Biochemist: The target is a head-tail adaptor protein from Burkholderiales: MMRSGDFNRRITIQVKQAGQDDLGQPLTSWVDVAAGVPAYLLASTGREYVNSGEEISKAQVSMRIRWRTDVTAAMRVLYDGGIFNIEAVLPDYAGRRYVDLACSVGANHG

The starting nanobody, numbered sequentially, is: QVQLQESGGGLVQAGGSLRLSCAASGSNVKDYAMGWYRQAPGKQREFVAISVSTIEKYAGSVKGRFTISRDNAKNTVYLQMNSLEPEDTAVYYCNVNNRRNDYWGQGTQVTVSA

This is the structural model for those sequences.
Amino acid sequence: MMRSGDFNRRITIQVKQAGQDDLGQPLTSWVDVAAGVPAYLLASTGREYVNSGEEISKAQVSMRIRWRTDVTAAMRVLYDGGIFNIEAVLPDYAGRRYVDLACSVGANHG
Amino acid sequence: QVQLQESGGGLVQAGGSLRLSCAASGSNVKDYAMGWYRQAPGKQREFVAISVSTIEKYAGSVKGRFTISRDNAKNTVYLQMNSLEPEDTAVYYCNVNNRRNDYWGQGTQVTVSA
Repeated sequence: MMRSGDFNRRITIQVKQAGQDDLGQPLTSWVDVAAGVPAYLLASTGREYVNSGEEISKAQVSMRIRWRTDVTAAMRVLYDGGIFNIEAVLPDYAGRRYVDLACSVGANHG
Repeated sequence: QVQLQESGGGLVQAGGSLRLSCAASGSNVKDYAMGWYRQAPGKQREFVAISVSTIEKYAGSVKGRFTISRDNAKNTVYLQMNSLEPEDTAVYYCNVNNRRNDYWGQGTQVTVSA
């Protein structure tokens, strides 16, 4: 079991908002769902996740946060200047102590 | 695939209220972001409100007057529009999205007369 002190990183969780800029061009902006969330970052084995539609993405890092039910794979994570796409949300149902976010790095192109 | 059907638009006098509905079919959208956008003639489409999980956010111009809600059992998102003003006149579009796909409805006209 991981200890409380292992949650020593801070992440921001965001959701996409569609829109247009002042020039009428399509604009995607990302709004905060939660900021400063304590997280434990774990290396991942690159497990593949198939998203609805077509994309195959590999998780490159797992981010463990305290138990909560409001995070979905429609969201992304900002951490240390980088963008991490949530490919899967993996709750600890047995213990209800944490949720693991299986994330890809740089796959934000898709 | 997700298909969206908006309803509830119409003509209303200033100060009045309307409730828009957007029913999704084809897939469960419980974990998707659902929102409302609007476009007046000759203007760009603008954000109105978004609901994702337990989180709701609003454009500043509608905050306090509009309320987004969702009924996951009916796979439906709602927009309650109160204290309507002529400037709220627009086609209102429902949007459902994940990071890779956006789904849009055909829109419903809301017209607010002075």

Structural biologist: All structures and binding effects here are predictions, so experiments might disagree.

Biochemist: Any binding benefit from threonine in place of Arg100, tyrosine in place of Asp102 and threonine in place of Tyr103, all in the binder's CDR3? Arg100 touches target Asn51 and Gly110, Asp102 salt-bridges target Lys16, and Tyr103 has no steady partner.

Structural biologist: None. They're a predicted liability, so the start remains the best design so far, our base for each variant and comparison. No reliable pose emerges; losing charged contacts may contribute.

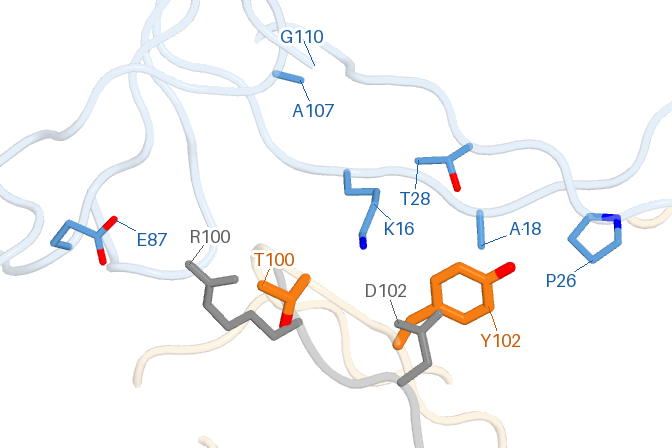
Threonine replacing Arg100 and tyrosine replacing Asp102 near target Lys16 and Gly110, with old side chains gray, new ones orange and target residues blue. Here and below, any dashes link polar atoms that lie close in one sampled model; only those that persist from model to model count as bonds in the text.

Biochemist: Is a variant with threonine in place of Asp31, lysine in place of Ser53 and glutamine in place of Arg99 worth pursuing? The originals contact target Thr72, Asp70 and Glu87, respectively.

Structural biologist: No, it's predicted to bind worse, with uncertain placement. Glutamine cannot form Arg99's salt bridge, though any change could be responsible.

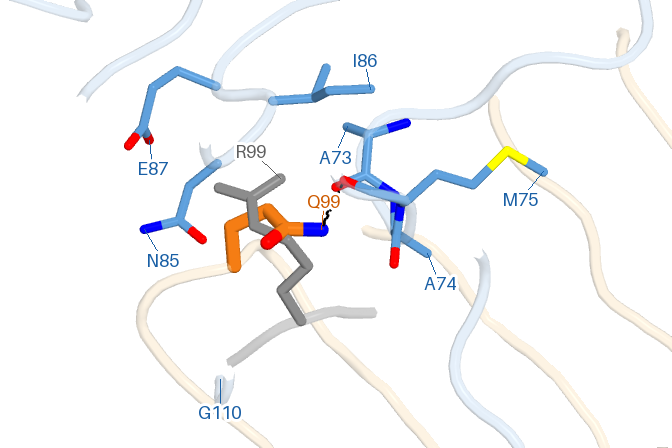
Glutamine replacing Arg99 near target Ala73, Ile86 and Glu87.

Biochemist: Would you expect isoleucine in place of Tyr103, which lacks steady contacts, to help engagement?

Structural biologist: No, predicted engagement seems unaffected, though the pose is doubtful. The position probably contributes little, and tyrosine stays.

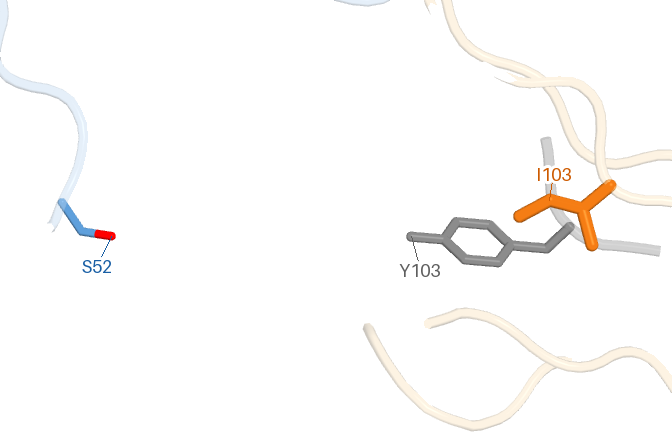
Isoleucine replacing Tyr103, with target Ser52.

Biochemist: Does methionine in place of Val52 leave binding intact? That CDR2 valine rests against target Val15 and Met75.

Structural biologist: No, it impairs predicted binding and is dropped. Without a dependable pose, I can only suspect the longer chain crowds this hydrophobic patch.

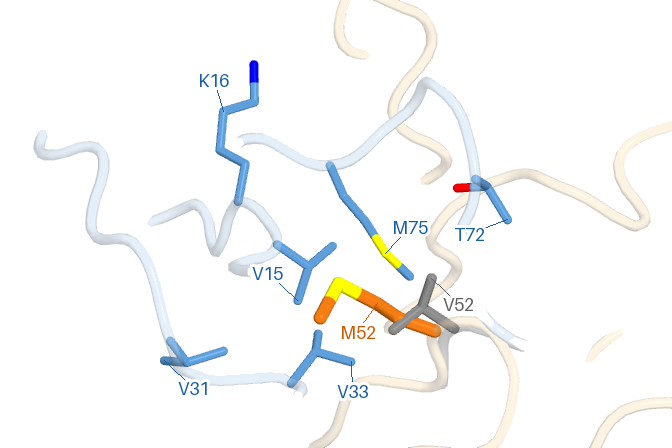
Methionine replacing Val52, overlaid on the earlier pose near target Val15 and Met75.

Biochemist: True or false: glycine in place of Ser53, glutamate in place of Ile55 and serine in place of Arg99 would boost affinity. Ser53 hydrogen-bonds target Asp70's backbone, Ile55 touches target Val33, and Arg99 lies along target Trp30, Ala74 and Asn85.

Structural biologist: False; computed affinity drops, so they're discarded. The geometry is unresolved, but glutamate brings charge to a greasy contact, and serine lacks arginine's reach.

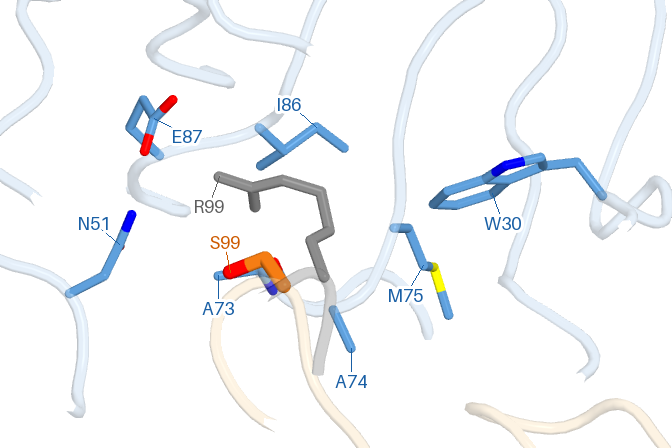
Serine replacing Arg99, overlaid on the earlier pose near target Trp30 and Glu87.

Biochemist: Do leucine in place of Val52, serine in place of Ile55 and threonine in place of Arg99 disrupt association? The originals meet target Met75, Val33 and Trp30, respectively.

Structural biologist: Yes, modelled association is disrupted, and none is kept. No convincing complex forms; shortening residues 55 and 99 plausibly sacrifices packing.

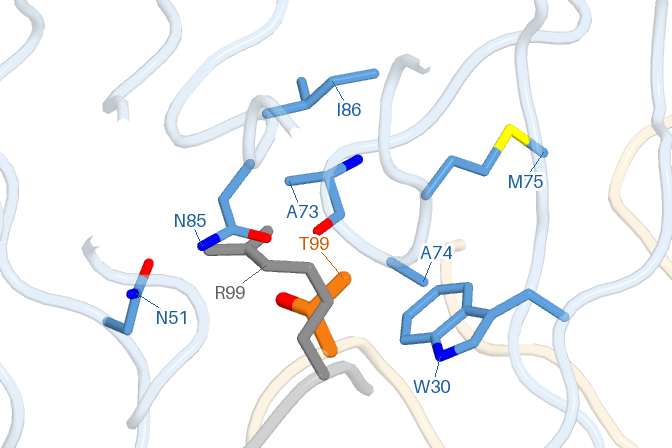
Threonine replacing Arg99, overlaid on the earlier pose near target Trp30 and Asn85.

Biochemist: Any benefit from glycine in place of Ser53, serine in place of Asn98 and arginine in place of Tyr103? Ser53 bonds to target Asp70, Asn98's backbone bonds to target Lys16, and Tyr103 has no regular contact.

Structural biologist: None; predicted binding weakens, so we leave them. Glycine might loosen CDR2, but the pose is too uncertain to assign blame.

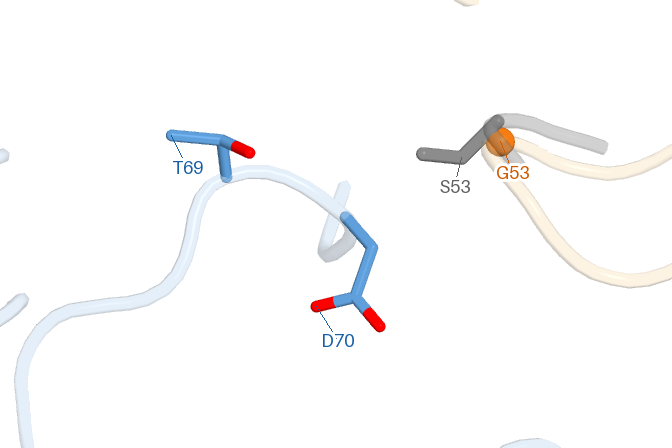
Glycine replacing Ser53, overlaid on the earlier pose near target Thr69 and Asp70.

Biochemist: Are valine in place of Ala33 and lysine in place of Arg99 worth pursuing? Ala33, in CDR1, grazes target Val15; Arg99 bonds to the target's Ala73 and Ile86 backbones and Glu87 side chain.

Structural biologist: Yes, this variant is predicted to bind better and becomes the best design so far. The new valine packs against target Val15. Lysine keeps the packing and backbone bonds, though its Glu87 salt bridge is missing, as is Asp102's to target Lys16. Added hydrophobic contact may compensate.

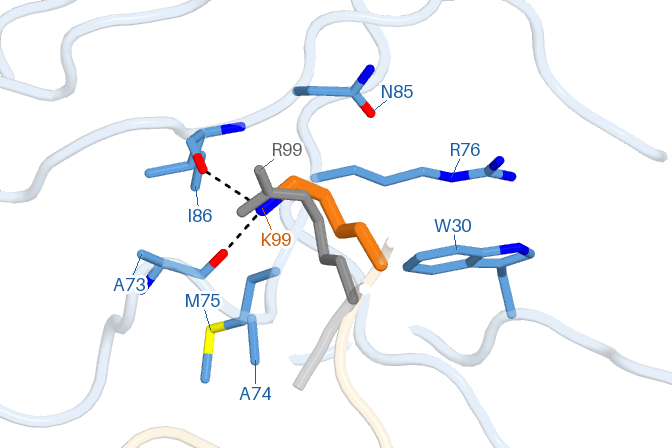
Lysine replacing Arg99 near target Trp30, Ala73 and Ile86.

Biochemist: Would you expect histidine in place of Ile50, threonine in place of Ser53 and tyrosine in place of Asn97 to help? Ile50 skims target Val15, Gln17 and Val31, Ser53 now bonds to target Thr69's backbone, and Asn97 touches target Lys16.

Structural biologist: No, they should greatly hinder engagement in the model, and are dropped. Placement is unreliable; two new rings may overcrowd the interface.

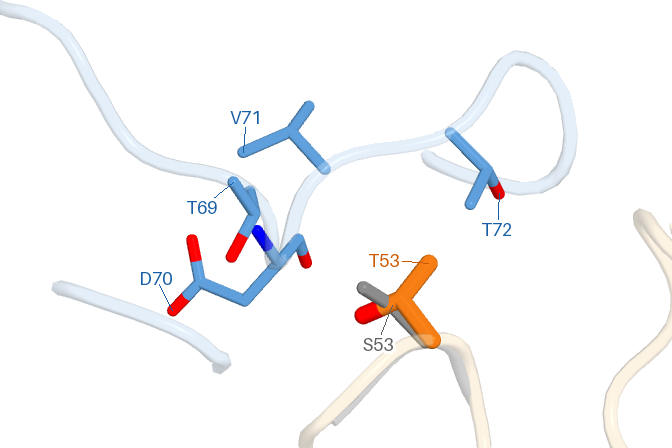
Threonine replacing Ser53 near target Thr69 and Asp70.

Biochemist: Do threonine in place of Ser53, isoleucine in place of Asn98 and glycine in place of Asn101 leave binding intact? Ser53 meets target Thr69 and Asp70, Asn98 contacts target Lys16 and Ala74, and Asn101 brushes that lysine.

Structural biologist: No, predicted binding suffers badly, so none stays. There's no trustworthy pose. Threonine's branching might fit poorly, but it never appears alone.

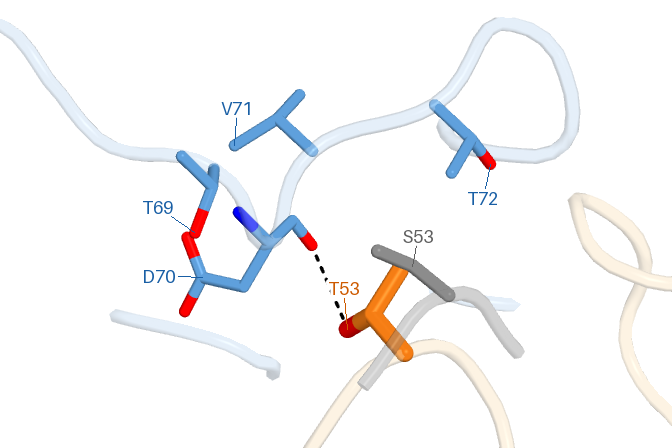
Threonine replacing Ser53 near target Asp70 and Thr72.

Biochemist: True or false: tyrosine in place of Asn95, glutamine in place of Asn97 and aspartate in place of Asn101 would boost affinity. Asn95 grazes target Ala18; the others neighbor target Lys16.

Structural biologist: False; computed affinity falls sharply, and they're discarded. The binder finds no clear position, perhaps because larger residues at 95 and 97 lack room.

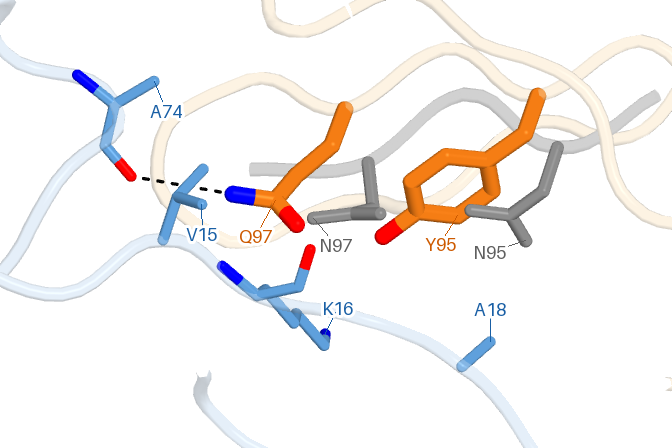
Glutamine replacing Asn97 and tyrosine replacing Asn95 near target Lys16 and Ala18.

Biochemist: Does leucine in place of Tyr32 disrupt association? That CDR1 tyrosine only brushes target Ser52 and Ala74.

Structural biologist: No, predicted association improves, making this the best design so far. Leucine itself just grazes Ala74, but binder Asp31 regains contact with target Thr72, and Asn97 bonds to target Lys16's backbone. The benefit looks indirect.

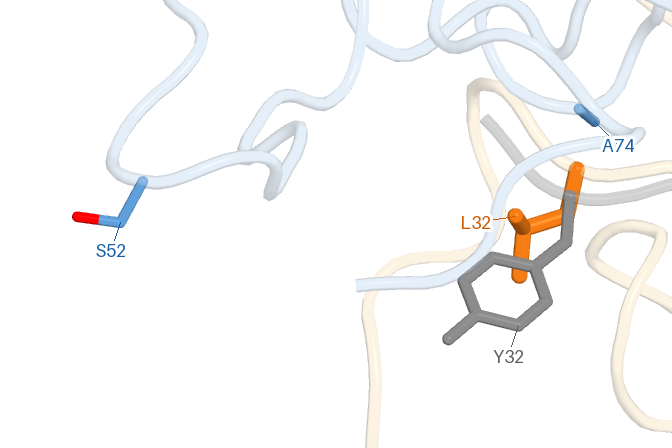
Leucine replacing Tyr32 near target Ser52 and Ala74.

Biochemist: Any benefit from aspartate in place of Asn28, alanine in place of Ser53 and tryptophan in place of Ile55? Asn28 has no steady partner, Ser53 bonds to target Thr69, and Ile55 touches target Val33 and Asp70.

Structural biologist: Yes, a predicted benefit, and all three carry forward. Asp28 stays unengaged, and alanine touches Asp70 without serine's hydrogen bond. Tryptophan covers target Val15, Val31 and Val33, while binder Lys57 switches from target Asp32's backbone to Gln17. A broad ring plausibly suits those valines, though its contribution isn't isolated.

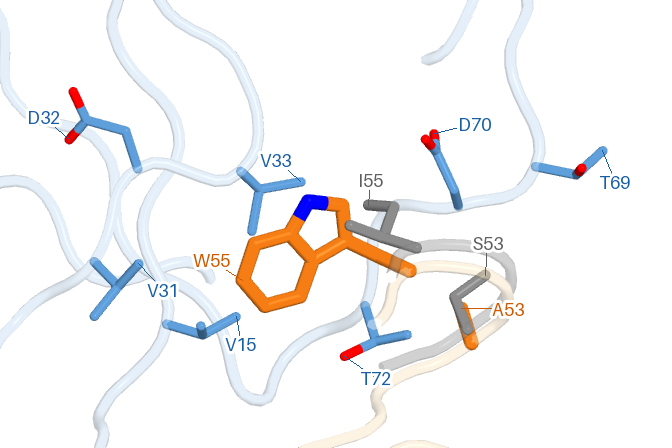
Tryptophan replacing Ile55 and alanine replacing Ser53 near target Val15, Val31, Val33 and Asp70.

Biochemist: Are tryptophan in place of Leu32, arginine in place of Lys99 and lysine in place of Arg100 worth pursuing? Leu32 skims target Ala74, Lys99 lies along target Trp30, and Arg100 now salt-bridges target Glu87.

Structural biologist: Yes, predicted binding improves, giving a new best design so far. Arg99 takes over Glu87 while keeping the backbone bonds, something its branched, charged tip may make easier. Lys100 has no steady contact, and Trp32 hardly reaches Ala74. Binder Thr54 also gains hydrogen bonds to target Thr69, so credit is unclear.

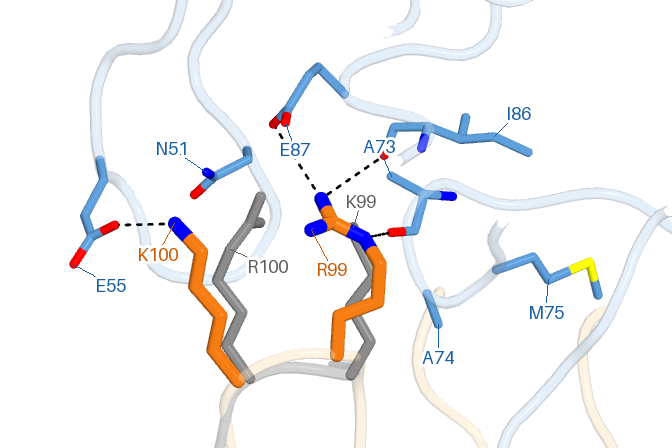
Arginine replacing Lys99 and lysine replacing Arg100 near target Ala73, Ile86 and Glu87.

Biochemist: Would you expect leucine in place of Lys57 to help? The lysine hydrogen-bonds target Gln17 and leans on target Val31.

Structural biologist: No, modelled engagement is far weaker, so lysine stays. Leucine still touches Val31 but cannot bond to Gln17, and Thr54's bonds to target Thr69 vanish. Lysine's tip may help position CDR2.

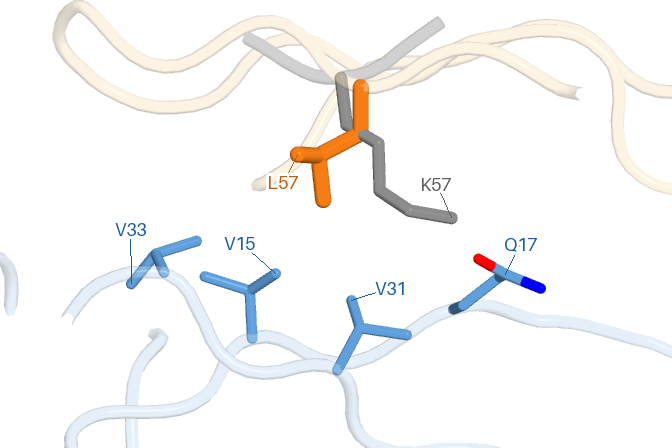
Leucine replacing Lys57 near target Gln17 and Val31.

Biochemist: Does histidine in place of Val52, which touches target Met75, leave binding intact?

Structural biologist: No, it severely impairs predicted binding and is dropped. No credible pose remains. Together with methionine's result, this suggests a snug site favoring a small hydrophobe.

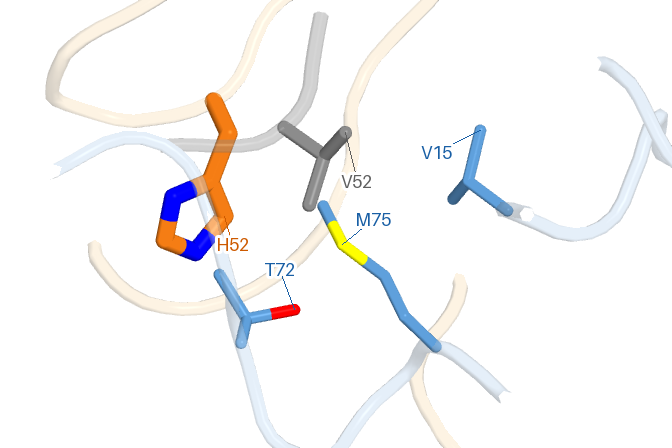
Histidine replacing Val52 near target Val15 and Met75.

Biochemist: True or false: valine in place of Trp55 and aspartate in place of Asn101 would boost affinity. Trp55 covers target Val15 and Val33; Asn101 brushes target Lys16.

Structural biologist: False; predicted affinity declines, and neither is kept. Valine touches target Asp70 instead, aspartate forms no salt bridge, and the bonds to target Thr69 and Gln17 disappear. Reduced hydrophobic coverage is a likely cause.

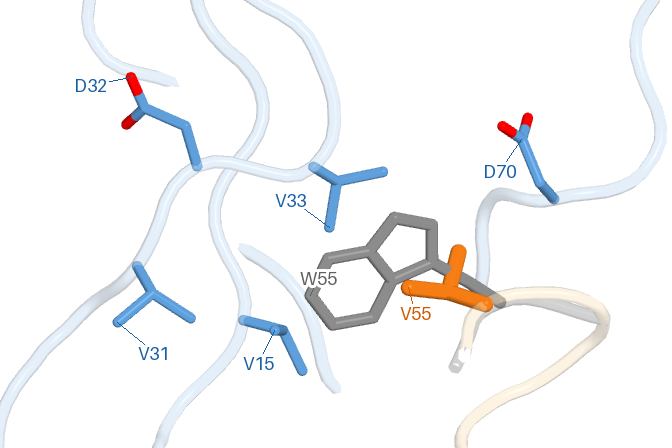
Valine replacing Trp55 near target Val15, Val33 and Asp70.

Biochemist: Does tyrosine in place of Lys57, the partner of target Gln17 and Val31, disrupt association?

Structural biologist: Yes, drastically in the prediction, so lysine stays. Tyrosine keeps Val31 and bonds to target Asp32's backbone rather than Gln17. Trp55 leaves target Val15, and Thr54 loses its bonds to target Thr69. Hydrogen bonding alone seems insufficient; lysine's flexibility or charge may matter.

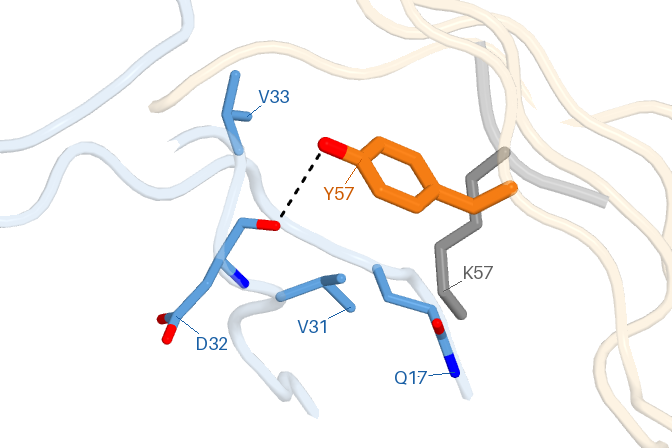
Tyrosine replacing Lys57 near target Gln17, Val31 and Asp32.

Biochemist: Which design is best overall?

Structural biologist: The one carrying Asp28, Trp32, Val33, Ala53, Trp55 and Lys100, predicted to bind far better than the start, with a confident interface: QVQLQESGGGLVQAGGSLRLSCAASGSDVKDWVMGWYRQAPGKQREFVAISVATWEKYAGSVKGRFTISRDNAKNTVYLQMNSLEPEDTAVYYCNVNNRKNDYWGQGTQVTVSA

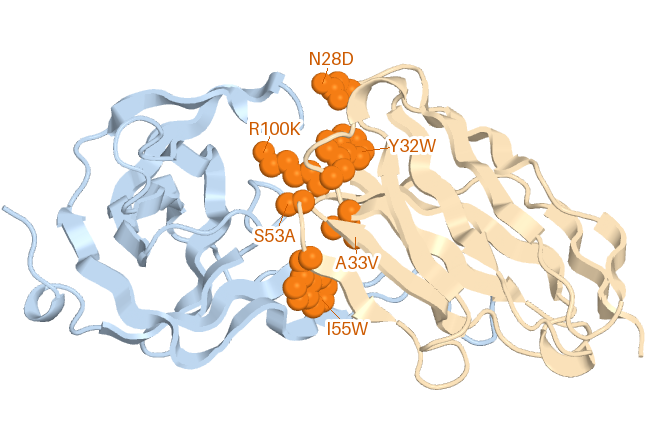
The final complex, target pale blue and binder pale orange, with side chains differing from the start as orange spheres.

Biochemist: What does this target want from a binder?

Structural biologist: The predictions favor hydrophobic cover for target Val15, Val33 and Met75, supplied by the binder's valines at 33 and 52 and tryptophan at 55. They favor long, positive side chains at 57, reaching target Gln17, and at 99, lying along target Trp30 and bonding to the Ala73 and Ile86 backbones. Small Ala53 fits beside target Asp70, while Thr54's hydroxyl meets target Thr69. Binder Asp31 holds target Thr72, Asn97 and Asn98 flank target Lys16, and framework residues, including Tyr37, Phe47 and Trp104, meet the target's Gln17 to Asp22 stretch.

The clearest things to avoid are larger residues at 52 and leucine or tyrosine at 57. Shrinking 55 or 99 and enlarging 97 also look unfavorable, though those changes only appear in combinations.